# Mutating an antibody Fv against an HxlR-type protein

The target is an HTH hxlR-type domain-containing protein from the Terrabacteria group: MPYQDGKFGCPVDVGLSMISGKWKPRIIYELLQQTRRFGELHRLIPEVSRHVLTTQLRELEESDIVSRTVYPSSPPKVEYALTEFGKRIAPILEQMIELGEHYIAKQNQGERNE

The starting Fv, numbered sequentially along each chain: VH: QVQLQESGPGLVKPSETLSLTCTVSGFSVSNNYWHWVRQAPGKGLEWLGVIERGGETYYNTPFTSRLTISVDTSKNQFSLKLSSVTAADTAVYYCARLNVVGRRHWGQGTLVTVSS VL: EIVLTQSPDFQSVTPKEKVTITCRASQSASYLVHWYQQKPDQSPKLLIKHASTLASGIPSRFSGSGSGTDFTLTINSLEAEDAATYYCQQHSNGPWTFGQGTKLEIK

Modelled complex:
């Protein structure tokens, strides 16, 4: 994501690029709950295709947000977890949820008019 | 708004199965993370386990052989069964919604006594 | 398993004084520690989320800090209603664990 020239980039843009998009926040949310295998993640986010989920996890791994561990077994057991760096996203998501809930409460008139 | 209410027998005999139900209102049981936590009289809080919205369960190590958490979507409930109970299982049992991020809710708690 | 050890186990304090409760984790819990308040015959009440974020409806005299292995709950200008037992809880790794609790009494 965007500030590749390195001299005058804004760090907030780097932070947003790591967690933005349709799927990355949901993947991070589910990995905050527990270490997961690919199949578990897909069952938790059934709207995403397996191909897209694979791509998203690779990008998160490249950003050092997610780690992938292969355990020798028959068949091999592959687990995804948040890195220590990735776990720092939790308080950020919490604040975003609180902001969204506050906004919804301001708009709560519409729900009461049902 | 969202409410959790524990129900079940307050007295259970040793060696039998402790069975509790949590009735959920204000939220669908199938779209959340549902926990059980207990507290023996005069003691601290002990996490028992969770059933996740995908149906996966995770239990605290001492309970892996005795604990079952399940969901009944038709009644909007989730349940705890703890087999082979002893007096050490006497506690207040809480059902809870304990998402890592987002809102948390606790039931009122229900005392279960294990005695002959 | 991450073991949480609180200090002190018990403290008797005078109103309006500052109280500090510590929670030490046996291995890093990152920022993923909550603080709960529990009064007799009540369910736990969330005070602090993710080490330092004040929960909705909690008075500003409560604050939290720390990361990794060392976490602190601070109550500035203690009030009589703050007499309760306080627990830290980690959700960084399963199984989730609670500290043993810190009981505060008012003189």
């Amino acid at each position: 994501m965007p500030y590749q020239d390195g001299k005058f980039g804004c760090p907030v843009d780097v932070g947003l690029s790591m967690i933005s998009g349709k799927w990355k926040p949901r993947i991070i949310y589910e990995l905050l709950q527990q270490t997961r295998r690919f199949g578990e993640l897909h069952r938790l986010i059934p709207e995403v295709s397996r191909h897209v989920l694979t791509t998203q996890l690779r990008e998160l791994e490249e950003s050092d947000i997610v780690s992938r561990t292969v355990y020798p077994s028959s068949p091999p057991k592959v687990e995804y977890a948040l890195t220590e760096f990735g776990k720092r996203i939790a308080p950020i998501l919490e604040q975003m949820i609180e902001l969204g809930e506050h906004y919804i409460a301001k708009q709560n008139q519409g729900e009461r008019n049902e | 708004q969202v409410q959790l209410q524990e129900s079940g027998p307050g007295l259970v005999k040793p060696s039998e199965t402790l069975s509790l139900t949590c009735t959920v209102s204000g939220f669908s049981v199938s779209n959340n993370y549902w926990h059980w936590v207990r507290q023996a009289p005069g003691k601290g809080l002990e996490w028992l386990g969770v059933i996740e919205r995908g149906g996966e369960t995770y239990y605290n190590t001492p309970f892996t052989s005795r604990l079952t958490i399940s969901v009944d979507t038709s009644k909007n409930q989730f349940s705890l069964k703890l087999s082979s109970v002893t007096a050490a299982d006497t506690a207040v049992y809480y059902c809870a919604r304990l998402n890592v991020v987002g809102r948390r809710h606790w039931g009122q708690g229900t005392l279960v006594t294990v005695s002959s | 398993e991450i073991v949480l050890t609180q200090s002190p186990d018990f403290q008797s304090v005078t109103p309006k004084e500052k109280v500090t409760i510590t929670c030490r984790a046996s291995q890093s819990a990152s920022y993923l520690v909550h603080w709960y308040q529990q009064k007799p015959d009540q369910s736990p009440k969330l005070l602090i989320k993710h080490a330092s974020t004040l929960a909705s409806g909690i008075p500003s005299r409560f604050s939290g800090s720390g990361s990794g292995t060392d976490f602190t709950l601070t109550i500035n200008s203690l009030e009589a209603e703050d007499a309760a037992t306080y627990y830290c809880q980690q959700h960084s790794n399963g199984p989730w664990t609670f500290g043993q609790g810190t009981k505060l009494e008012i003189k």

All structures and outcomes here are computed predictions, and none has been measured at the bench.

## 1. Changes in four loops

What happens when the starting design, the first parent, takes VH Y58->H, VH R103->K, VL S28->F and VL T53->S?

Predicted binding is about the same, so the parent stays. VH H58 still rests on target Q34 but lacks tyrosine's hydrogen bond to target E40, and VH K103 keeps the contact with target E101. VL F28 trades a hydrogen bond to target E84 for packing, while VL 53 goes from grazing target Q95 to no stable contact. These differences may be minor, or may cancel.

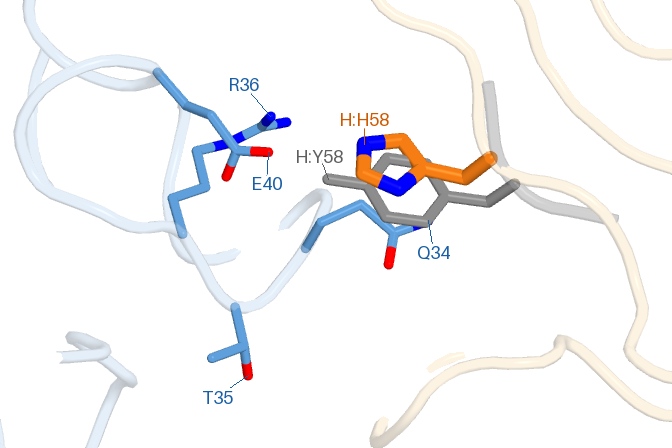
VH Y58->H beside target Q34, R36 and E40, with the old side chain gray, the new one orange and target residues blue. Only one of the repeated predictions is pictured each time, with dashes for its possible hydrogen bonds; the description keeps to bonds found in a majority of the models.

## 2. Phenylalanine at VL 30

What does VL S30->F do in CDR-L1?

The variant is predicted to bind more weakly and is dropped. Serine lies against target K87, whereas the phenylalanine variant cannot be placed reliably. The ring may need more room than this helix surface leaves.

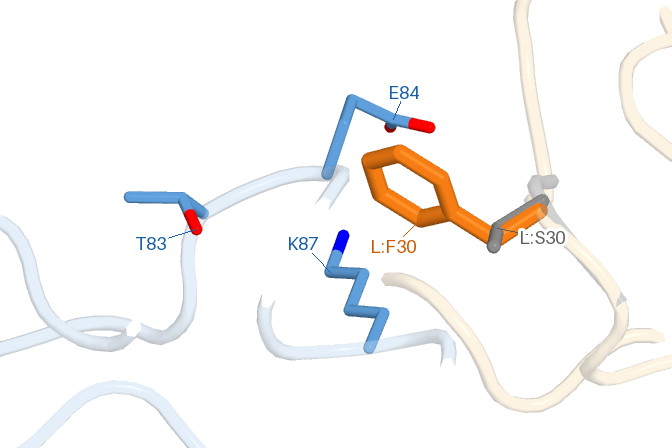
VL S30->F overlaid on the parent's pose, near target T83, E84 and K87.

## 3. Isoleucine at VL 31

How does the neighboring mutation VL Y31->I fare?

It comes out far ahead in the prediction and becomes the parent. Tyrosine packs against target R88, but isoleucine reaches both R88 and P91. A compact, branched hydrocarbon probably fits better between the arginine's stem and the proline ring. Next door, VL L32 gains a contact with target L32.

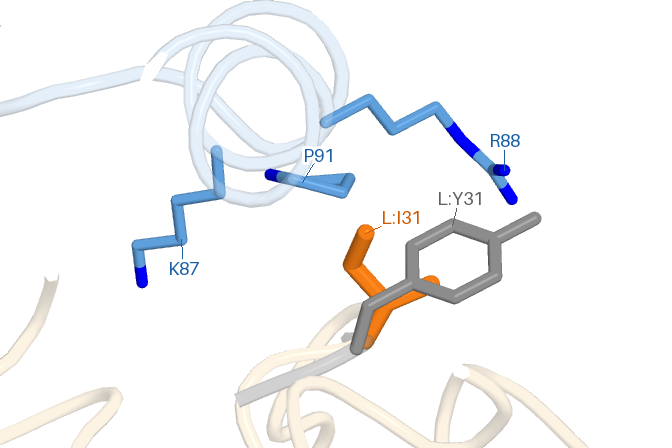
VL Y31->I with target K87, R88 and P91.

## 4. VH 58 and CDR-L1

What follows from VH Y58->N with VL S28->R, I31->Q and L32->Y?

This variant is expected to be a much weaker binder and is discarded. In the parent, VH Y58 meets target Q34, VL S28 hydrogen-bonds to target E84, and VL I31 and L32 cover target L32, K87, R88 and P91. No dependable pose emerges after the changes. Replacing the two aliphatic side chains is a plausible cause, but no mutation is isolated.

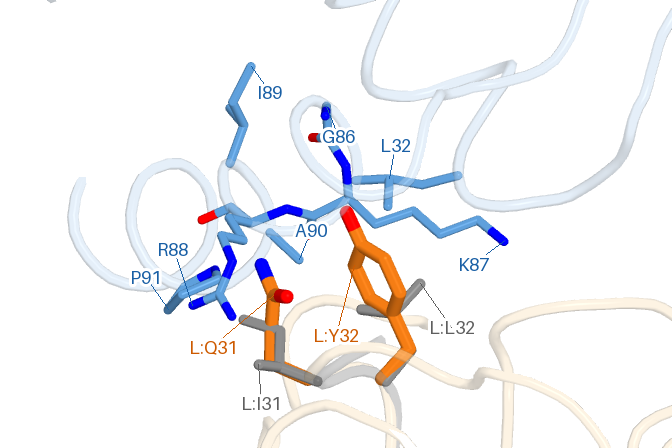
VL L32->Y and I31->Q overlaid on the parent's pose, near target L32, K87, R88 and P91.

## 5. Arginine at VH 102

What is the effect of VH G102->R in CDR-H3?

The prediction is essentially level, and glycine stays. Its backbone hydrogen bond to target E94 gives way to arginine's packing against target Y29 and I97 and a salt bridge to target E101. VH N99 also gains hydrogen bonds to target Y29 and Q33. However, VH R103 loses its own bridge to target E101 and two hydrophobic contacts lapse, so the gains may simply be offset.

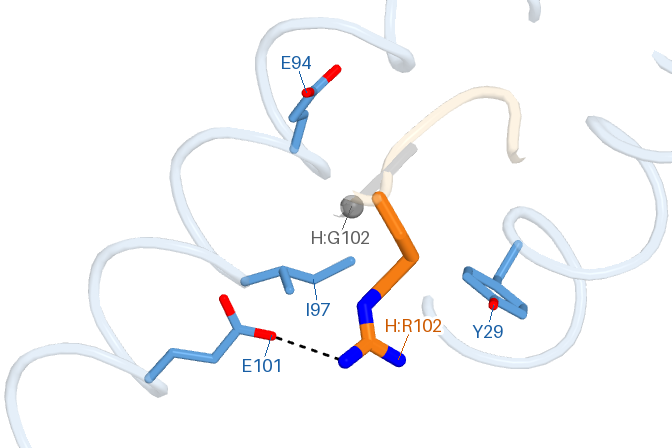
VH G102->R with target Y29, E94, I97 and E101.

## 6. Changes in three loops

How do VH Y58->L, G102->E and R103->F perform alongside VL S30->R?

By the model, the variant is far less likely to bind, and the parent stands. The original VH residues contact target Q34, E94 and E101 respectively, and VL S30 hydrogen-bonds to the backbone of target E84. The new arrangement is uncertain. Making CDR-H3 more negative beside target glutamates could hurt, as could crowding at VL 30.

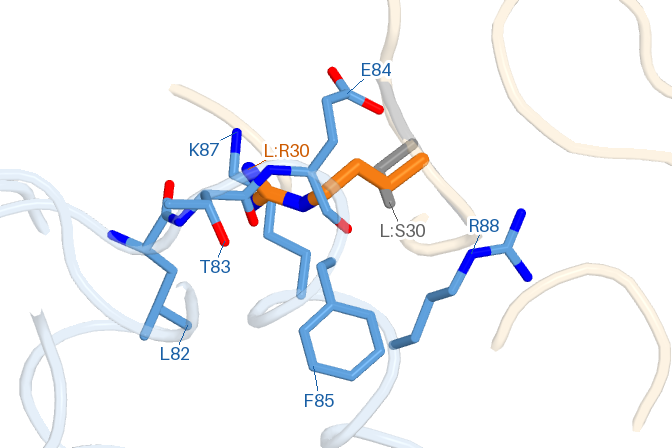
VL S30->R overlaid on the parent's pose, near target E84, K87 and R88.

## 7. Leucine at VH 104

Does VH R104->L change the prediction?

It is inferior by the score, so arginine is retained. Arginine forms a salt bridge with target E94, while uncharged leucine finds no lasting partner. The contact between VL L32 and target L32 also goes. Positive charge seems useful beside this acidic stretch of helix.

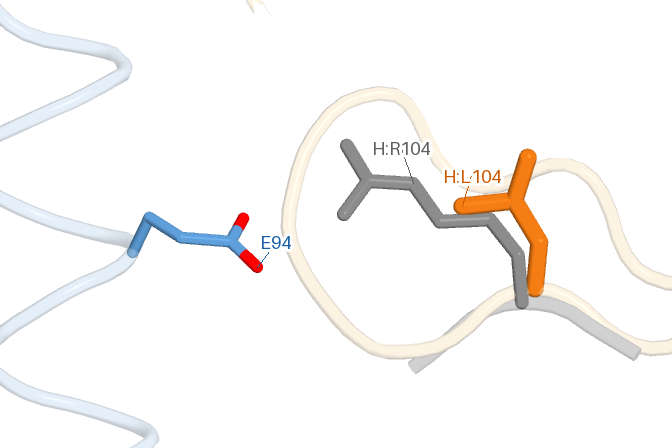
VH R104->L with target E94.

## 8. Tyrosine at VL 93

What comes of VL N93->Y in CDR-L3?

The variant falls far behind in the prediction and is set aside. Neither residue touches the target consistently, and the only contact lost is the salt bridge from VH R103 to target E101. The contacts do not explain so large a drop.

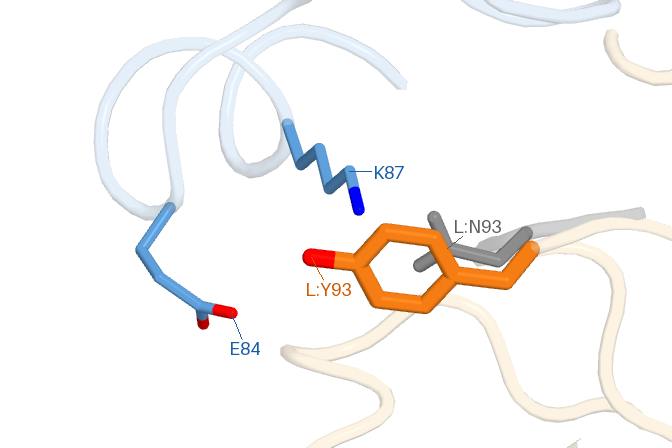
VL N93->Y with target E84 and K87.

## 9. Two methionines and two glutamates

What if VH R53->M and N99->M accompany VL S30->E and I31->E?

Much weaker binding is predicted, leaving the parent in place. VH R53 had formed a salt bridge with target E30 and a hydrogen bond to the backbone of target L44, neither of which methionine's side chain can supply. VH N99 had only brushed target Y29 and Q33. The VL glutamates would put negative charge near target E84 and the nonpolar P91. Without a trustworthy pose, these remain possible causes.

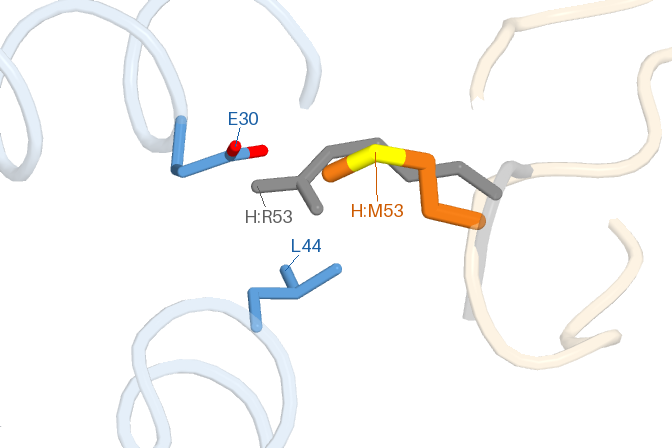
VH R53->M overlaid on the parent's pose, near target E30 and L44.

## 10. Three VH positions and VL 32

Where do VH Y33->N, R53->K and G54->M lead when joined by VL L32->R?

The result is far inferior by the score and is not kept. In the parent, VH Y33 and R53 both engage target E30, VH G54 skims target L44, and VL L32 lies against target L32 and K87. The variant has no well-defined pose. Arginine at VL 32 might be repelled by target K87, though its share cannot be separated from the others.

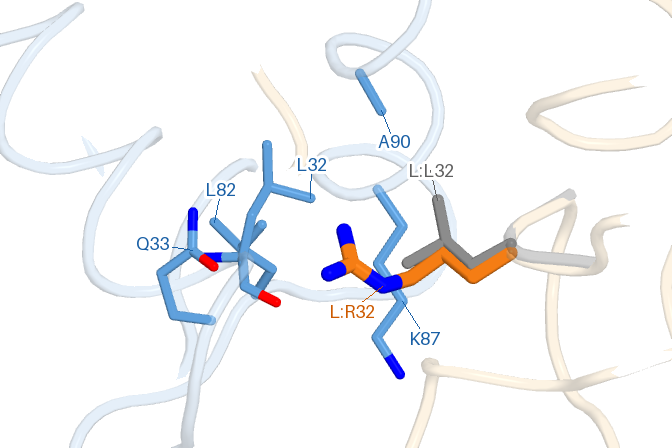
VL L32->R overlaid on the parent's pose, near target L32, K87 and A90.

## 11. Lysine at VL 30

How does VL S30->K fare alone?

It is expected to make a far weaker binder, so serine remains. Serine sits against target K87 and bonds to the backbone of target E84, but with lysine the model settles on no convincing complex. Repulsion from target K87 and R88 may contribute. Since neutral phenylalanine also loses here, size is the likelier common cause.

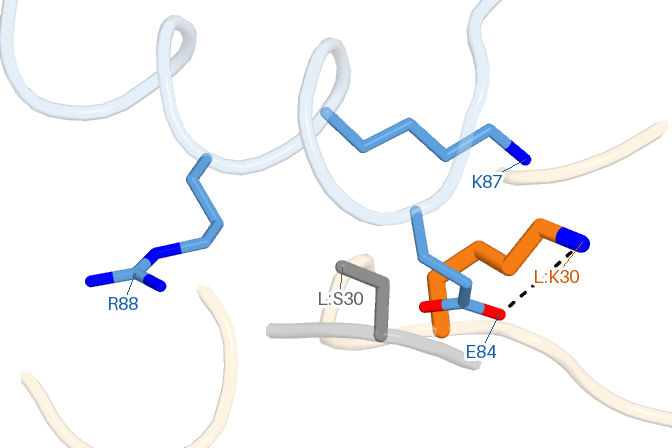
VL S30->K with target E84, K87 and R88.

## 12. Four charges in VL

What do VL S30->K, I31->D, L32->R and N93->D do together?

They come out far behind in the prediction, and none is carried forward. VL 93 has no regular partner in the parent, but VL 30 to 32 fit against target L32, E84, K87, R88 and P91. The new contacts cannot be assigned reliably. Burying charges is generally costly, although the lysine mutation already causes a large loss alone.

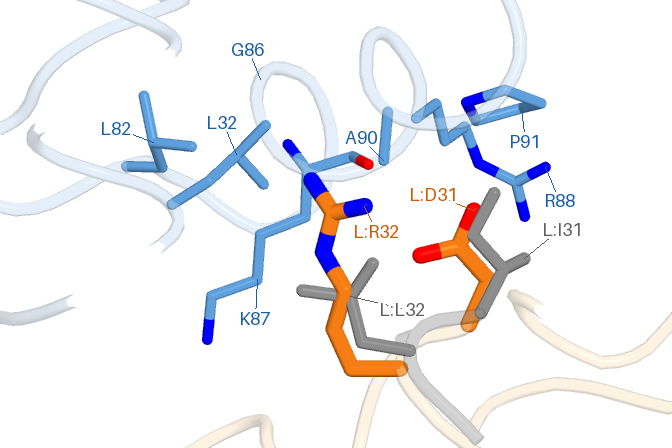
VL L32->R and I31->D overlaid on the parent's pose, near target L32, K87, R88 and P91.

## 13. Histidine at VL 31

How does VL I31->H compare with the parent?

The model rates it less likely to bind, and isoleucine stays. Histidine only grazes target R88 and gives up target P91, while VL L32 parts from target L32. Like tyrosine, it is a flat ring with a polar group, which supports the inference that this patch prefers an aliphatic shape.

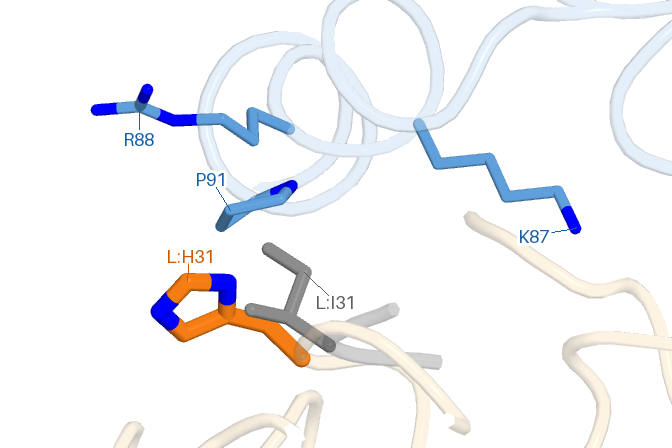
VL I31->H with target K87, R88 and P91.

## 14. Two mutations in each chain

What results from VH Y33->N and G54->L with VL S28->A and H50->F?

The variant is predicted to bind more tightly and becomes the parent. VH L54 packs against target R43 and L44, where glycine hardly made contact. VL F50 covers target A90, P91 and E94 as histidine did, without the hydrogen bond to E94. VH N33 and VL A28 keep only faint contacts, giving up hydrogen bonds to target E30 and E84, while VL S30 engages target E84 more fully.

VH R53 no longer lies close to the like-charged target R26, and VH R103 and R104 lose their salt bridges. Added packing and reduced repulsion may outweigh the lost polar bonds, but no single mutation can take the credit.

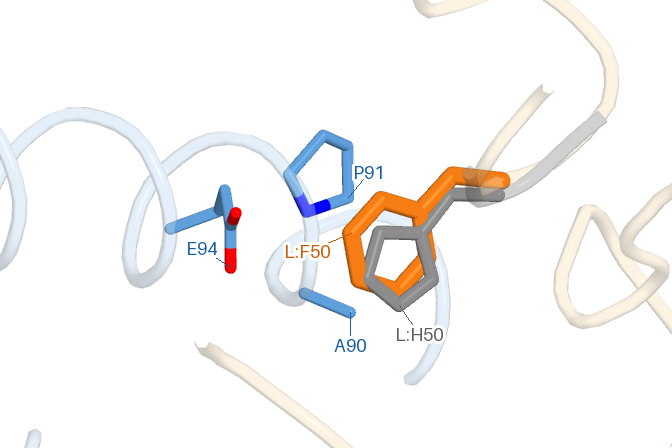
VL H50->F with target A90, P91 and E94.

## 15. Three reversions and a glutamate

What if VH N33->Y, VL A28->S and VL F50->H come with VH R53->E?

Binding is predicted to be much weaker, and the parent holds. VH Y33 hydrogen-bonds to target E30 and R36, and VL H50 to target E94, but VL S28 only brushes target E84 and VL S30 loses some contact there. VH E53 touches target L44 without arginine's hydrogen bond or its bridge to target E30. The charge reversal is a reasonable suspect, though the reversions may contribute.

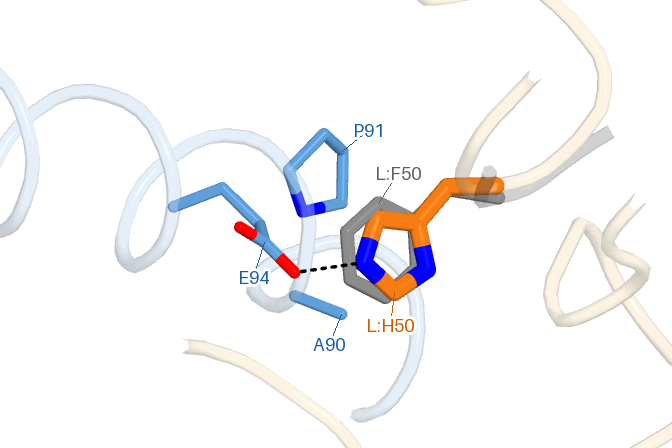
VL F50->H with target A90, P91 and E94.

## 16. Aspartate at VH 53

What does VH R53->D do by itself?

It is expected to give a weaker binder, so arginine is kept. The short aspartate makes no persistent contact, losing both the salt bridge to target E30 and the hydrogen bond to the backbone of target L44. VL L32 also slips off target L32. This suggests that arginine's reach and positive charge suit the site.

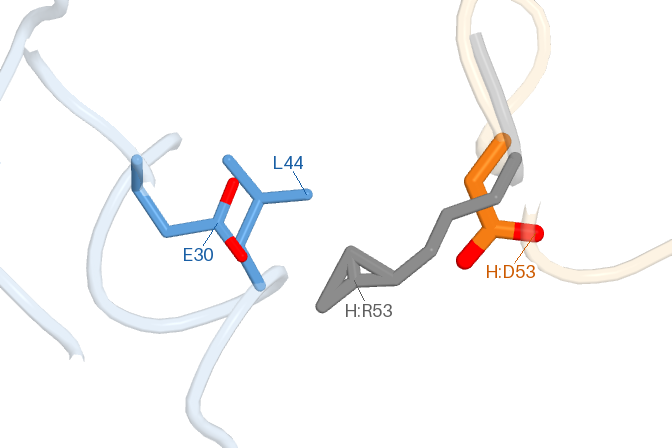
VH R53->D with target E30 and L44.

## What the target wants from a binder

The best design is variant 14, which carries VH Y33->N and G54->L with VL S28->A, Y31->I and H50->F. It is predicted to bind far more tightly than the start, with moderate confidence in its modelled interface.

Its sequence: VH: QVQLQESGPGLVKPSETLSLTCTVSGFSVSNNNWHWVRQAPGKGLEWLGVIERLGETYYNTPFTSRLTISVDTSKNQFSLKLSSVTAADTAVYYCARLNVVGRRHWGQGTLVTVSS VL: EIVLTQSPDFQSVTPKEKVTITCRASQAASILVHWYQQKPDQSPKLLIKFASTLASGIPSRFSGSGSGTDFTLTINSLEAEDAATYYCQQHSNGPWTFGQGTKLEIK

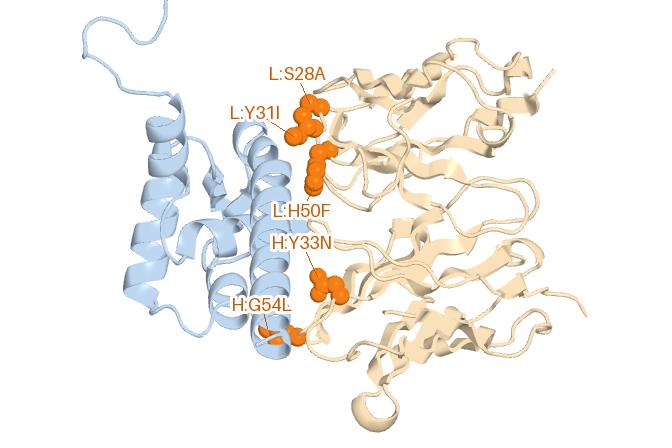
The whole final complex, with the target pale blue, the binder pale orange and side chains that differ from the start as orange spheres.

The predictions favor a close fit of CDR-L1 along target E84 to P91: small serine at VL 30, branched isoleucine at VL 31 and, on evidence from combined mutations only, leucine at VL 32. They also favor arginine at VH 53, facing target E30. Hydrophobic VH L54 and VL F50 are supported as part of a group.

Positions that are never mutated complete the modelled interface. VH V100 and V101 pack around target Y29, L32 and I97, VH E52 pairs with target R36, VL K49 pairs with target E94, and VL S92 hydrogen-bonds to target K87.

The predictions argue against large residues at VL 30, tyrosine or histidine at VL 31, clustered charges in CDR-L1, acids at VH 53, leucine at VH 104 and tyrosine at VL 93.